# Designing a minibinder for ribosomal RNA large subunit methyltransferase H

The target is ribosomal RNA large subunit methyltransferase H from Eubacteriales.

Target sequence: MDIQILCVGKIKEEYFARAIAEYLRRLHRYANMKITEVADERAPETLSPAERAAVKKKEGARLHKFLRKDAVTIVLAVEGKSMTSEQFAETIRQYGLVGRSRLDFVIGGSLGLDPSILRQADLLLSFSRFTFPHQLMRLIALEQIYRAFRIINGEPYHK

Starting binder sequence: DDDDDVPGIWHIYPYEDDDDDDVTGVYVFYTDEDGDTFILFYDLNDPEDMKALRKLLKKYKKANQ

This is the structural model for those sequences.
């Protein structure tokens, strides 16, 4: 399986980078993992609705450069579908069974994602209704993907 | 500084096989000339990956001369 995590914004703290590297090590035997981070848009402290939309549009354009035409596009958004870990694992397993072995997970910036990205989603997915920093969301996504593979392969991890 | 999106290699993390302590690959965090950042694996036992890794290291070492 070929999995890209496509994000807005760069990881800034070394402890996040180390944690990401550890998850990539764990995932190495299950998937070809790739992480792509496009630049976030600098914005004033206060933003009008029009300014917010313009920021998301610019960030969306940068994401579109790396979205793969033949991949399943999974957008991470609070308004997305909630799943259990078992349901998520079954979803990933089914993609593999039907030959959809390329997955693009999309994580937006602090303002969220442009509607054009949301409309392209094959799956709009929510890991929680809680709000998290987007750097932490990368780790949450990697953890859930790793857990999914442990469940798919019947390996001890998920209890 | 990530505000400037400076091209370059930020981190190289070794990958060790679970069954032994030998380093068989690396995860490389780097920013390209367009300001996009990638986190990619390079298999040290794969000649094509080694070629790509050497090219990457050469490109950003030259930028510091």
């Amino acid at each position: 399986m070929d999995i890209q995590i496509l994000c807005v914004g760069k990881i800034k703290e070394e402890y996040f980078a180390r944690a990401i590297a550890e998850y990539l090590r764990r995932l190495h035997r299950y998937a070809n993992m790739k992480i792509t981070e496009v630049a976030d848009e600098r914005a004033p402290e206060t933003l009008s609705p029009a300014e917010r939309a313009a920021v998301k549009k610019k960030e969306g354009a940068r994401l579109h450069k790396f979205l793969r035409k033949d991949a399943v596009t999974i957008v991470l958004a609070v308004e997305g579908k909630s799943m259990t870990s078992e349901q998520f694992a079954e979803t990933i397993r089914q993609y593999g069974l039907v030959g959809r072995s390329r997955l693009d997970f999309v994580i937006g910036g602090s303002l969220g994602l442009d509607p054009s990205i949301l409309r392209q989603a094959d799956l709009l997915l929510s890991f929680s209704r809680f709000t998290f920093p987007h750097q932490l969301m990368r780790l949450i996504a990697l953890e859930q993907i790793y857990r999914a593979f442990r469940i798919i392969n019947g390996e001890p991890y998920h209890k | 500084d990530d505000d400037d999106d400076v091209p370059g290699i930020w981190h190289i993390y070794p990958y060790e096989d679970d069954d032994d302590d030998d380093v068989t690959g690396v995860y490389v965090f780097y920013t390209d000339e367009d300001g996009d950042t990638f986190i990619l694996f390079y298999d040290l036992n794969d000649p094509e990956d080694m070629k790509a890794l050497r090219k990457l290291l050469k490109k950003y070492k030259k930028a510091n001369q």

Every structure and binding outcome here is a computed prediction, not a measurement.

## Mutant 1

Binding after Tyr15Phe/Thr31Glu/Asp36Asn is predicted to be weaker. Binder Glu31, on the second strand, gains a salt bridge to target Lys10, but neutral Asn36, on the third, gives up one to target Lys65. On the first strand, Phe15 loses target His28, and the binder shifts position. The starting binder remains the parent sequence.

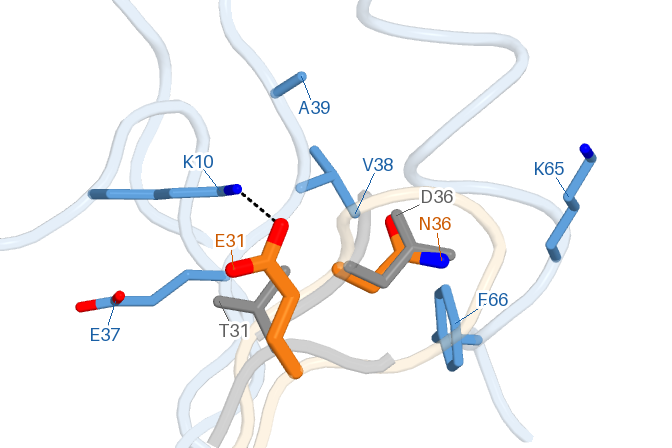
Asp36Asn and Thr31Glu near target Lys10, Lys65 and Phe66, with old side chains gray, new ones orange and target residues blue. Throughout, dashed lines are the polar contacts of just the one model drawn; the text goes by what most predictions agree on, which may be fewer bonds.

## Mutant 2

With Asp4Asn/Tyr13His/Ile39Leu/Phe41Ser, the modelled binder appears to bind far less tightly. No reliable docking emerges, so only the old contacts offer clues. Binder Tyr13 covers target helix residues Ala17, Arg18 and Ala21, Ile39 pairs backbones with target Ile35, and Phe41 meets target His28. Smaller, polar residues at 13 and 41 may sacrifice needed packing.

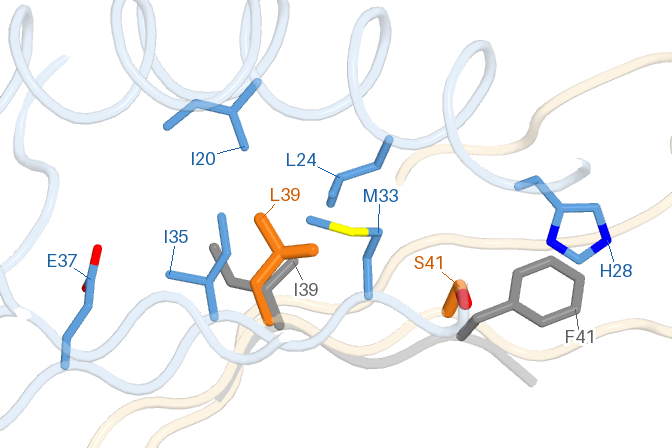
Ile39Leu and Phe41Ser near target Leu24, His28 and Ile35.

## Mutant 3

Asp2Val/Asp36Asn/Phe41Tyr probably makes little difference to predicted binding, and the parent sequence stays. The binder loses its salt bridges from Asp2 to target Lys12 and from Asp34 and Asp36 to target Lys65, suggesting that these are dispensable here. Its Tyr41 preserves the aromatic contact with target His28.

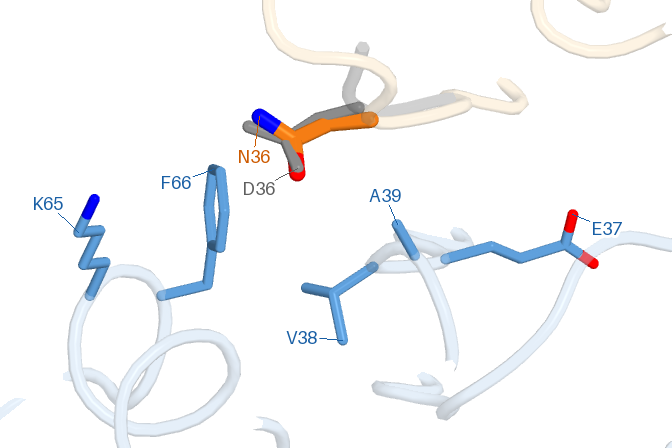
Asp36Asn near target Lys65 and Phe66.

## Mutant 4

Binding after Tyr15Phe/Phe29Gln/Thr37Ser is predicted to be stronger, making this the parent sequence. On the binder's second strand, Phe29 rests against target Ala17 and Ile20, whereas Gln29 hydrogen-bonds to target Glu37 and the backbone of target Ile11. Its amide plausibly satisfies polar groups that a phenyl ring cannot.

Binder Ser37 retains backbone pairing with target Glu37 and adds contact with target Lys10, while Phe15 trades target His28 for Ala21. No replacement can be credited alone.

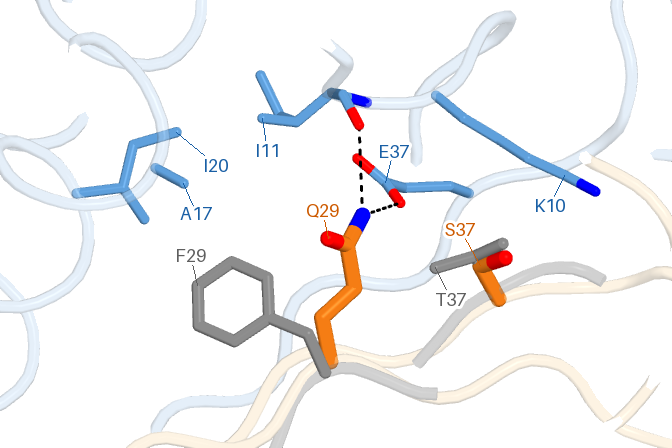
Thr37Ser and Phe29Gln near target Lys10, Ile11 and Glu37.

## Mutant 5

With Gln29Phe/Thr31Val/Ser37Ile/Ile39Val, the modelled binder appears to bind much less tightly. Restoring Phe29 erases the glutamine's hydrogen bonds, and the shorter Val39 no longer reaches target Glu37. Backbone pairing at binder positions 37 and 39 survives, though the binder settles differently. Pairing alone seems insufficient.

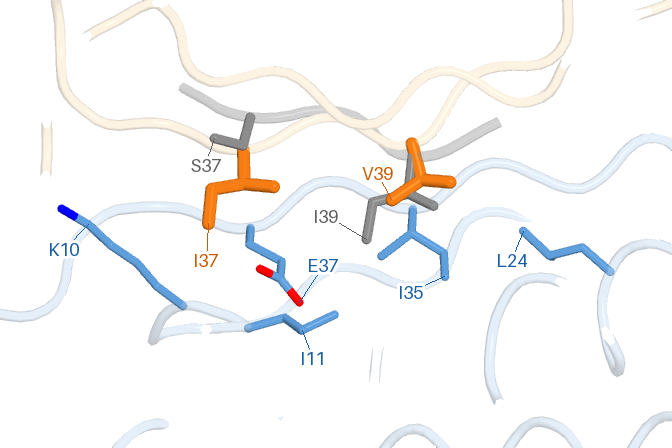
Ser37Ile and Ile39Val near target Lys10, Ile35 and Glu37.

## Mutant 6

Tyr13Trp/Asp36Tyr/Ser37Pro probably impairs predicted binding severely, leaving no dependable model of the complex. Proline is a natural suspect: it lacks a backbone amide hydrogen and suits strands poorly, yet sits where the binder pairs with target Glu37. The larger rings at binder positions 13 and 36 could also contribute.

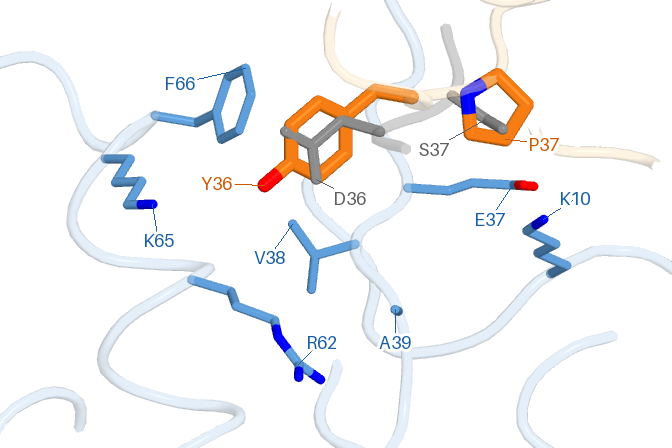
Asp36Tyr and Ser37Pro near target Glu37, Lys65 and Phe66.

## Mutant 7

Binding after Asp5Trp/Tyr13Asn/Gln29Arg is predicted to be far weaker. In the binder's opening loop, Trp5 exchanges a salt bridge with target Lys10 for packing. Asn13 lets go of target Ala17 and Arg18. Arg29 reproduces none of the glutamine's hydrogen bonds and forms no salt bridge with target Glu37, despite its complementary charge.

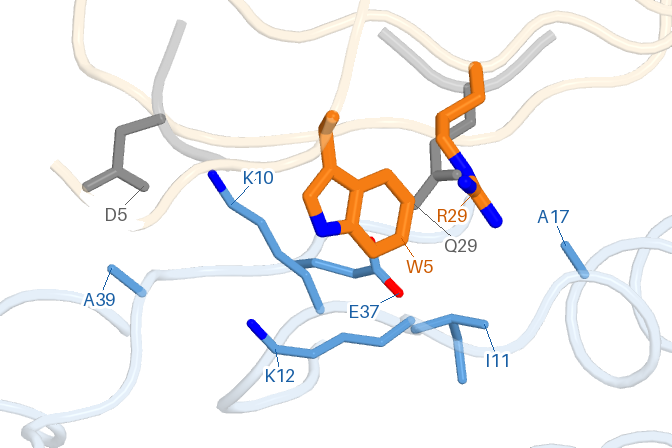
Gln29Arg and Asp5Trp near target Lys10, Ile11 and Glu37.

## Mutant 8

With Asp2Glu/Ser37Glu/Leu40Val/Phe41Trp, the modelled binder appears to bind far less tightly. Its new Glu37 sits close to the target's own Glu37, where the like charges presumably repel. Binder Trp41 keeps target His28 but loses the Leu24 and Arg25 contacts that phenylalanine makes, and Gln29 releases the target's Ile11 backbone.

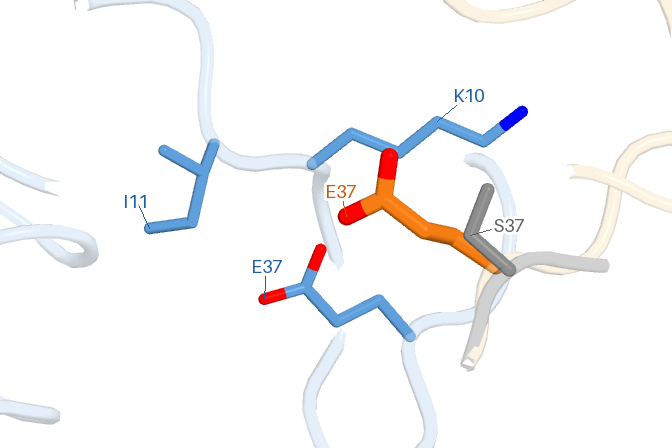
Ser37Glu near target Lys10, Ile11 and Glu37.

## Mutant 9

Asp5Asn/Asp36His/Phe38Trp/Leu40Val probably impairs predicted binding sharply, and the binder's placement becomes uncertain. The replacements remove acids that pair with target Lys10 and Lys65. They also enlarge binder Phe38, which nestles against target Lys34, Thr36 and Phe66, and shorten Leu40 beside target Lys34. Which change matters is unresolved.

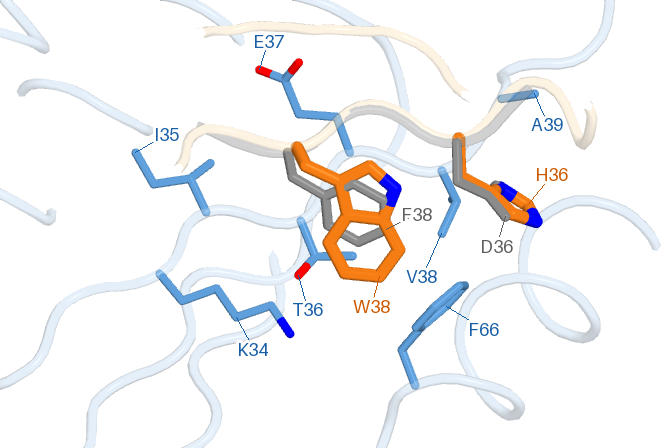
Phe38Trp and Asp36His near target Lys34, Thr36 and Phe66.

## Mutant 10

Binding after Tyr27Val/Thr31Glu/Phe41Tyr is predicted to be stronger, and this becomes the parent sequence. Binder Glu31 turns a glancing contact with target Lys10 into a salt bridge. Compact Val27 gives up target Ala17 and Ile20 but retains Ala21 and Leu24, perhaps letting the sheet sit better against that helix. Binder Tyr41 keeps the phenylalanine's partners.

Thr31Glu also appears in the weaker mutant 1, so its salt bridge does not guarantee a predicted gain.

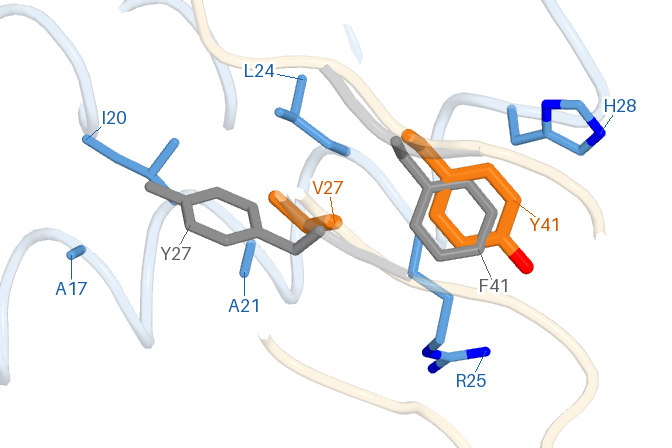
Phe41Tyr and Tyr27Val near target Ala21, Leu24, Arg25 and His28.

## Mutant 11

With Phe15Leu/Asp36Glu/Ser37Lys, the modelled binder appears to bind much less tightly. Its Leu15 loses target Glu22, and Glu36 turns from target Lys65 toward Val38 and Ala39. Lys37 keeps backbone pairing but forfeits the serine's additional hydrogen bond to target Glu37, a partner that binder Gln29 loses too. A long side chain may disturb this polar cluster.

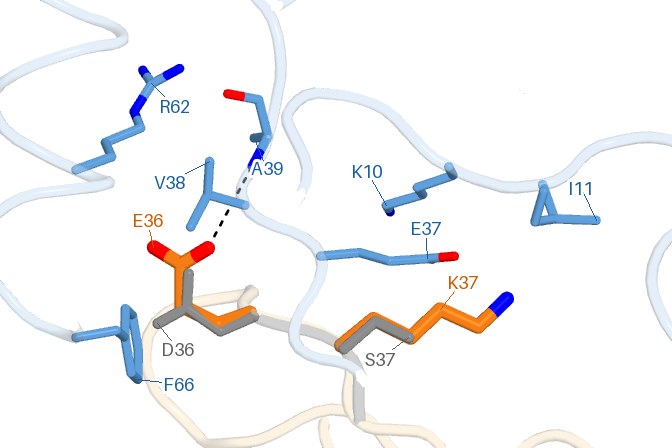
Ser37Lys and Asp36Glu near target Lys10, Glu37, Val38 and Ala39.

## Mutant 12

Asp5Asn/Tyr13Val/Asp36Glu probably impairs predicted binding. Neutral Asn5 drops the binder's salt bridge from this position to target Lys12, and Glu36 again misses target Lys65 despite keeping its charge. Binder Val13 holds target Arg18 and Ala21 but seems too short to reach Ala17 as well.

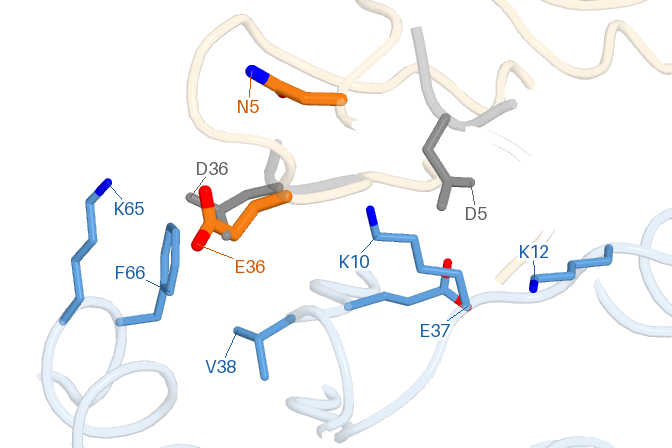
Asp36Glu and Asp5Asn near target Lys12, Val38 and Lys65.

## Mutant 13

Binding after Tyr13Trp/Val27Leu/Glu31Lys is predicted to be far weaker. Binder Lys31 puts a positive charge beside target Lys10, turning a salt bridge into likely repulsion. Trp13 only grazes the target helix, and Leu27 loses target Leu24. Here, larger side chains make less contact.

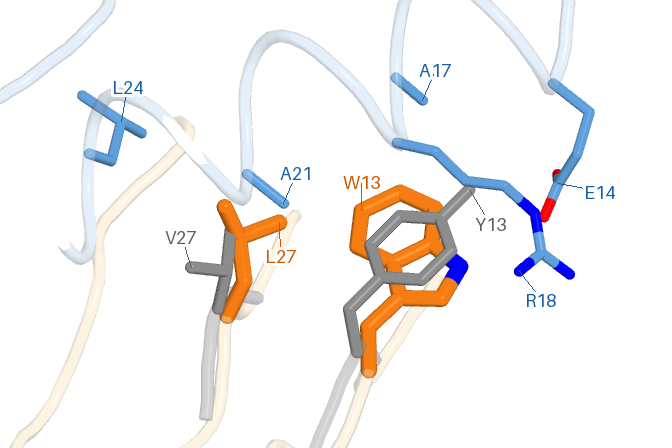
Tyr13Trp and Val27Leu near target Ala17, Ala21 and Leu24.

## Mutant 14

With His11Arg/Tyr13Ile/Asp21Gly/Lys62Arg, the modelled binder appears to bind more tightly and becomes the parent sequence. On its first strand, His11 merely brushes target Ala17. The longer, charged Arg11 lies against that alanine, forms a salt bridge with target Glu14 and hydrogen-bonds to the target's Lys12 backbone.

Binder Ile13 preserves the tyrosine's contacts, while loop residues Gly21 and Arg62 make no lasting ones. Arg11 is the likeliest contributor, though it is never tested alone.

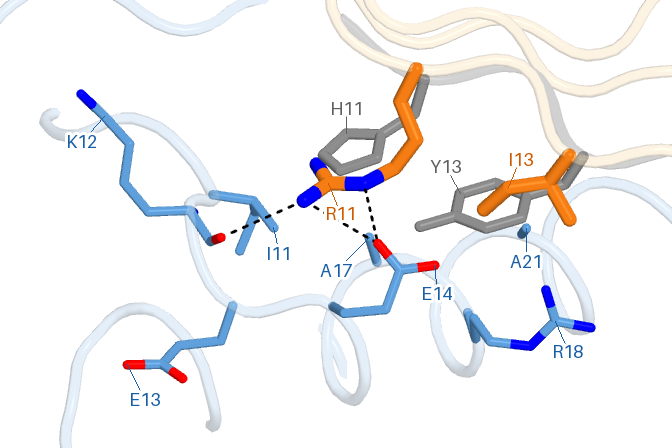
Tyr13Ile and His11Arg near target Lys12, Glu14, Ala17, Arg18 and Ala21.

## Mutant 15

Phe15Pro/Glu31Arg/Leu40Ala probably impairs predicted binding. Binder Pro15 abandons target Ala21, Glu22 and Arg25, and little Ala40 loses target Lys34. Arg31, like lysine before it, confronts target Lys10 with a like charge. Both lost packing and repulsion could contribute.

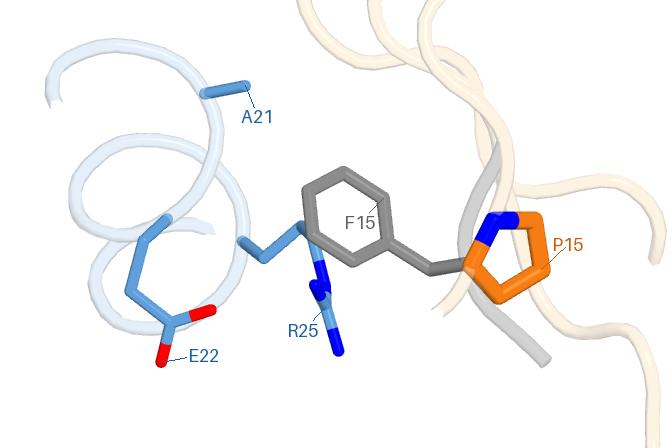
Phe15Pro near target Ala21, Glu22 and Arg25.

## Mutant 16

Binding after Glu31Asp/Phe38Met/Ile39Leu/Asp43Ser is predicted to be far weaker. Binder Asp31 and Met38 keep their predecessors' partners, but Leu39 loses target Ile11 and Leu24, and Ser43 largely withdraws from target His28. Isoleucine's branching near the backbone may suit this site better than leucine's shape. The binder's Gln29 also loses its hydrogen bond to the target's Ile11 backbone.

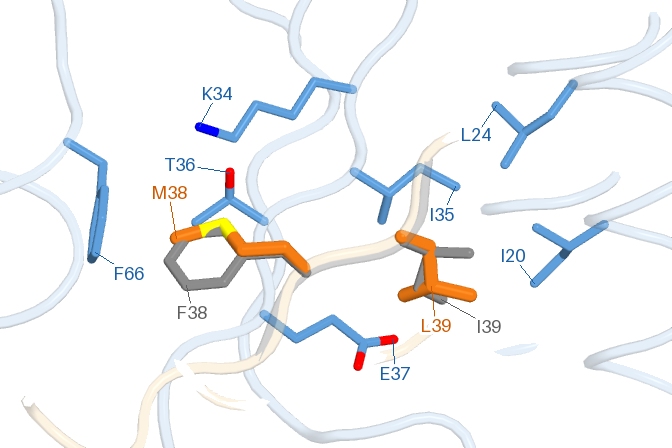
Ile39Leu and Phe38Met near target Leu24, Lys34, Ile35 and Phe66.

## The final design

Mutant 14 is the best overall, carrying forward the replacements of mutants 4 and 10. It is predicted to bind far better than the starting binder, through a confidently modelled interface.

Final sequence: DDDDDVPGIWRIIPFEDDDDGDVTGVVVQYEDEDGDSFILYYDLNDPEDMKALRKLLKKYKRANQ

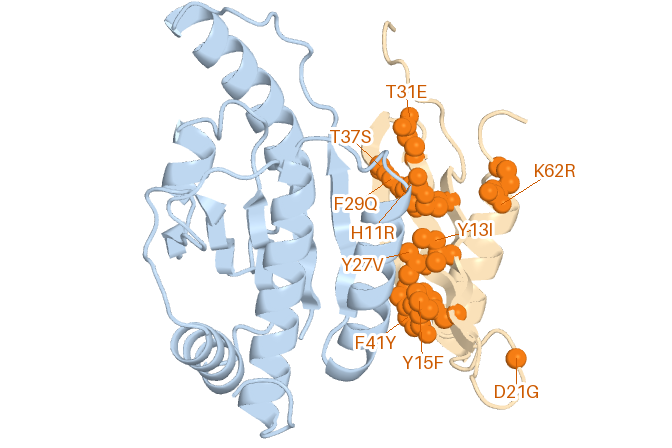
The final complex, with the target pale blue, the binder pale orange and side chains that differ from the start as orange spheres.

## What this target wants

These preferences are inferred from replacements made in groups. The predictions favor a binder strand paired with target Ile35 and Glu37, with isoleucine at binder position 39, small, polar serine at 37 and phenylalanine at 38. Beside it, glutamine at 29 links target Glu37 to the target's Ile11 backbone.

Against the target helix, they favor compact, branched side chains at binder positions 13 (isoleucine) and 27 (valine), phenylalanine at 15, and tyrosine or phenylalanine at 41. Charges should complement the target: arginine at binder position 11 for Glu14, glutamate at 31 for Lys10, and aspartate at 5 for Lys10 and Lys12. Salt bridges to target Lys65 seem less essential.

The predictions argue against positive charge at binder position 31, charged or bulky residues at 37, proline at 15 or 37, tryptophan at 13, 38 or 41, and even conservative replacements of binder Ile39.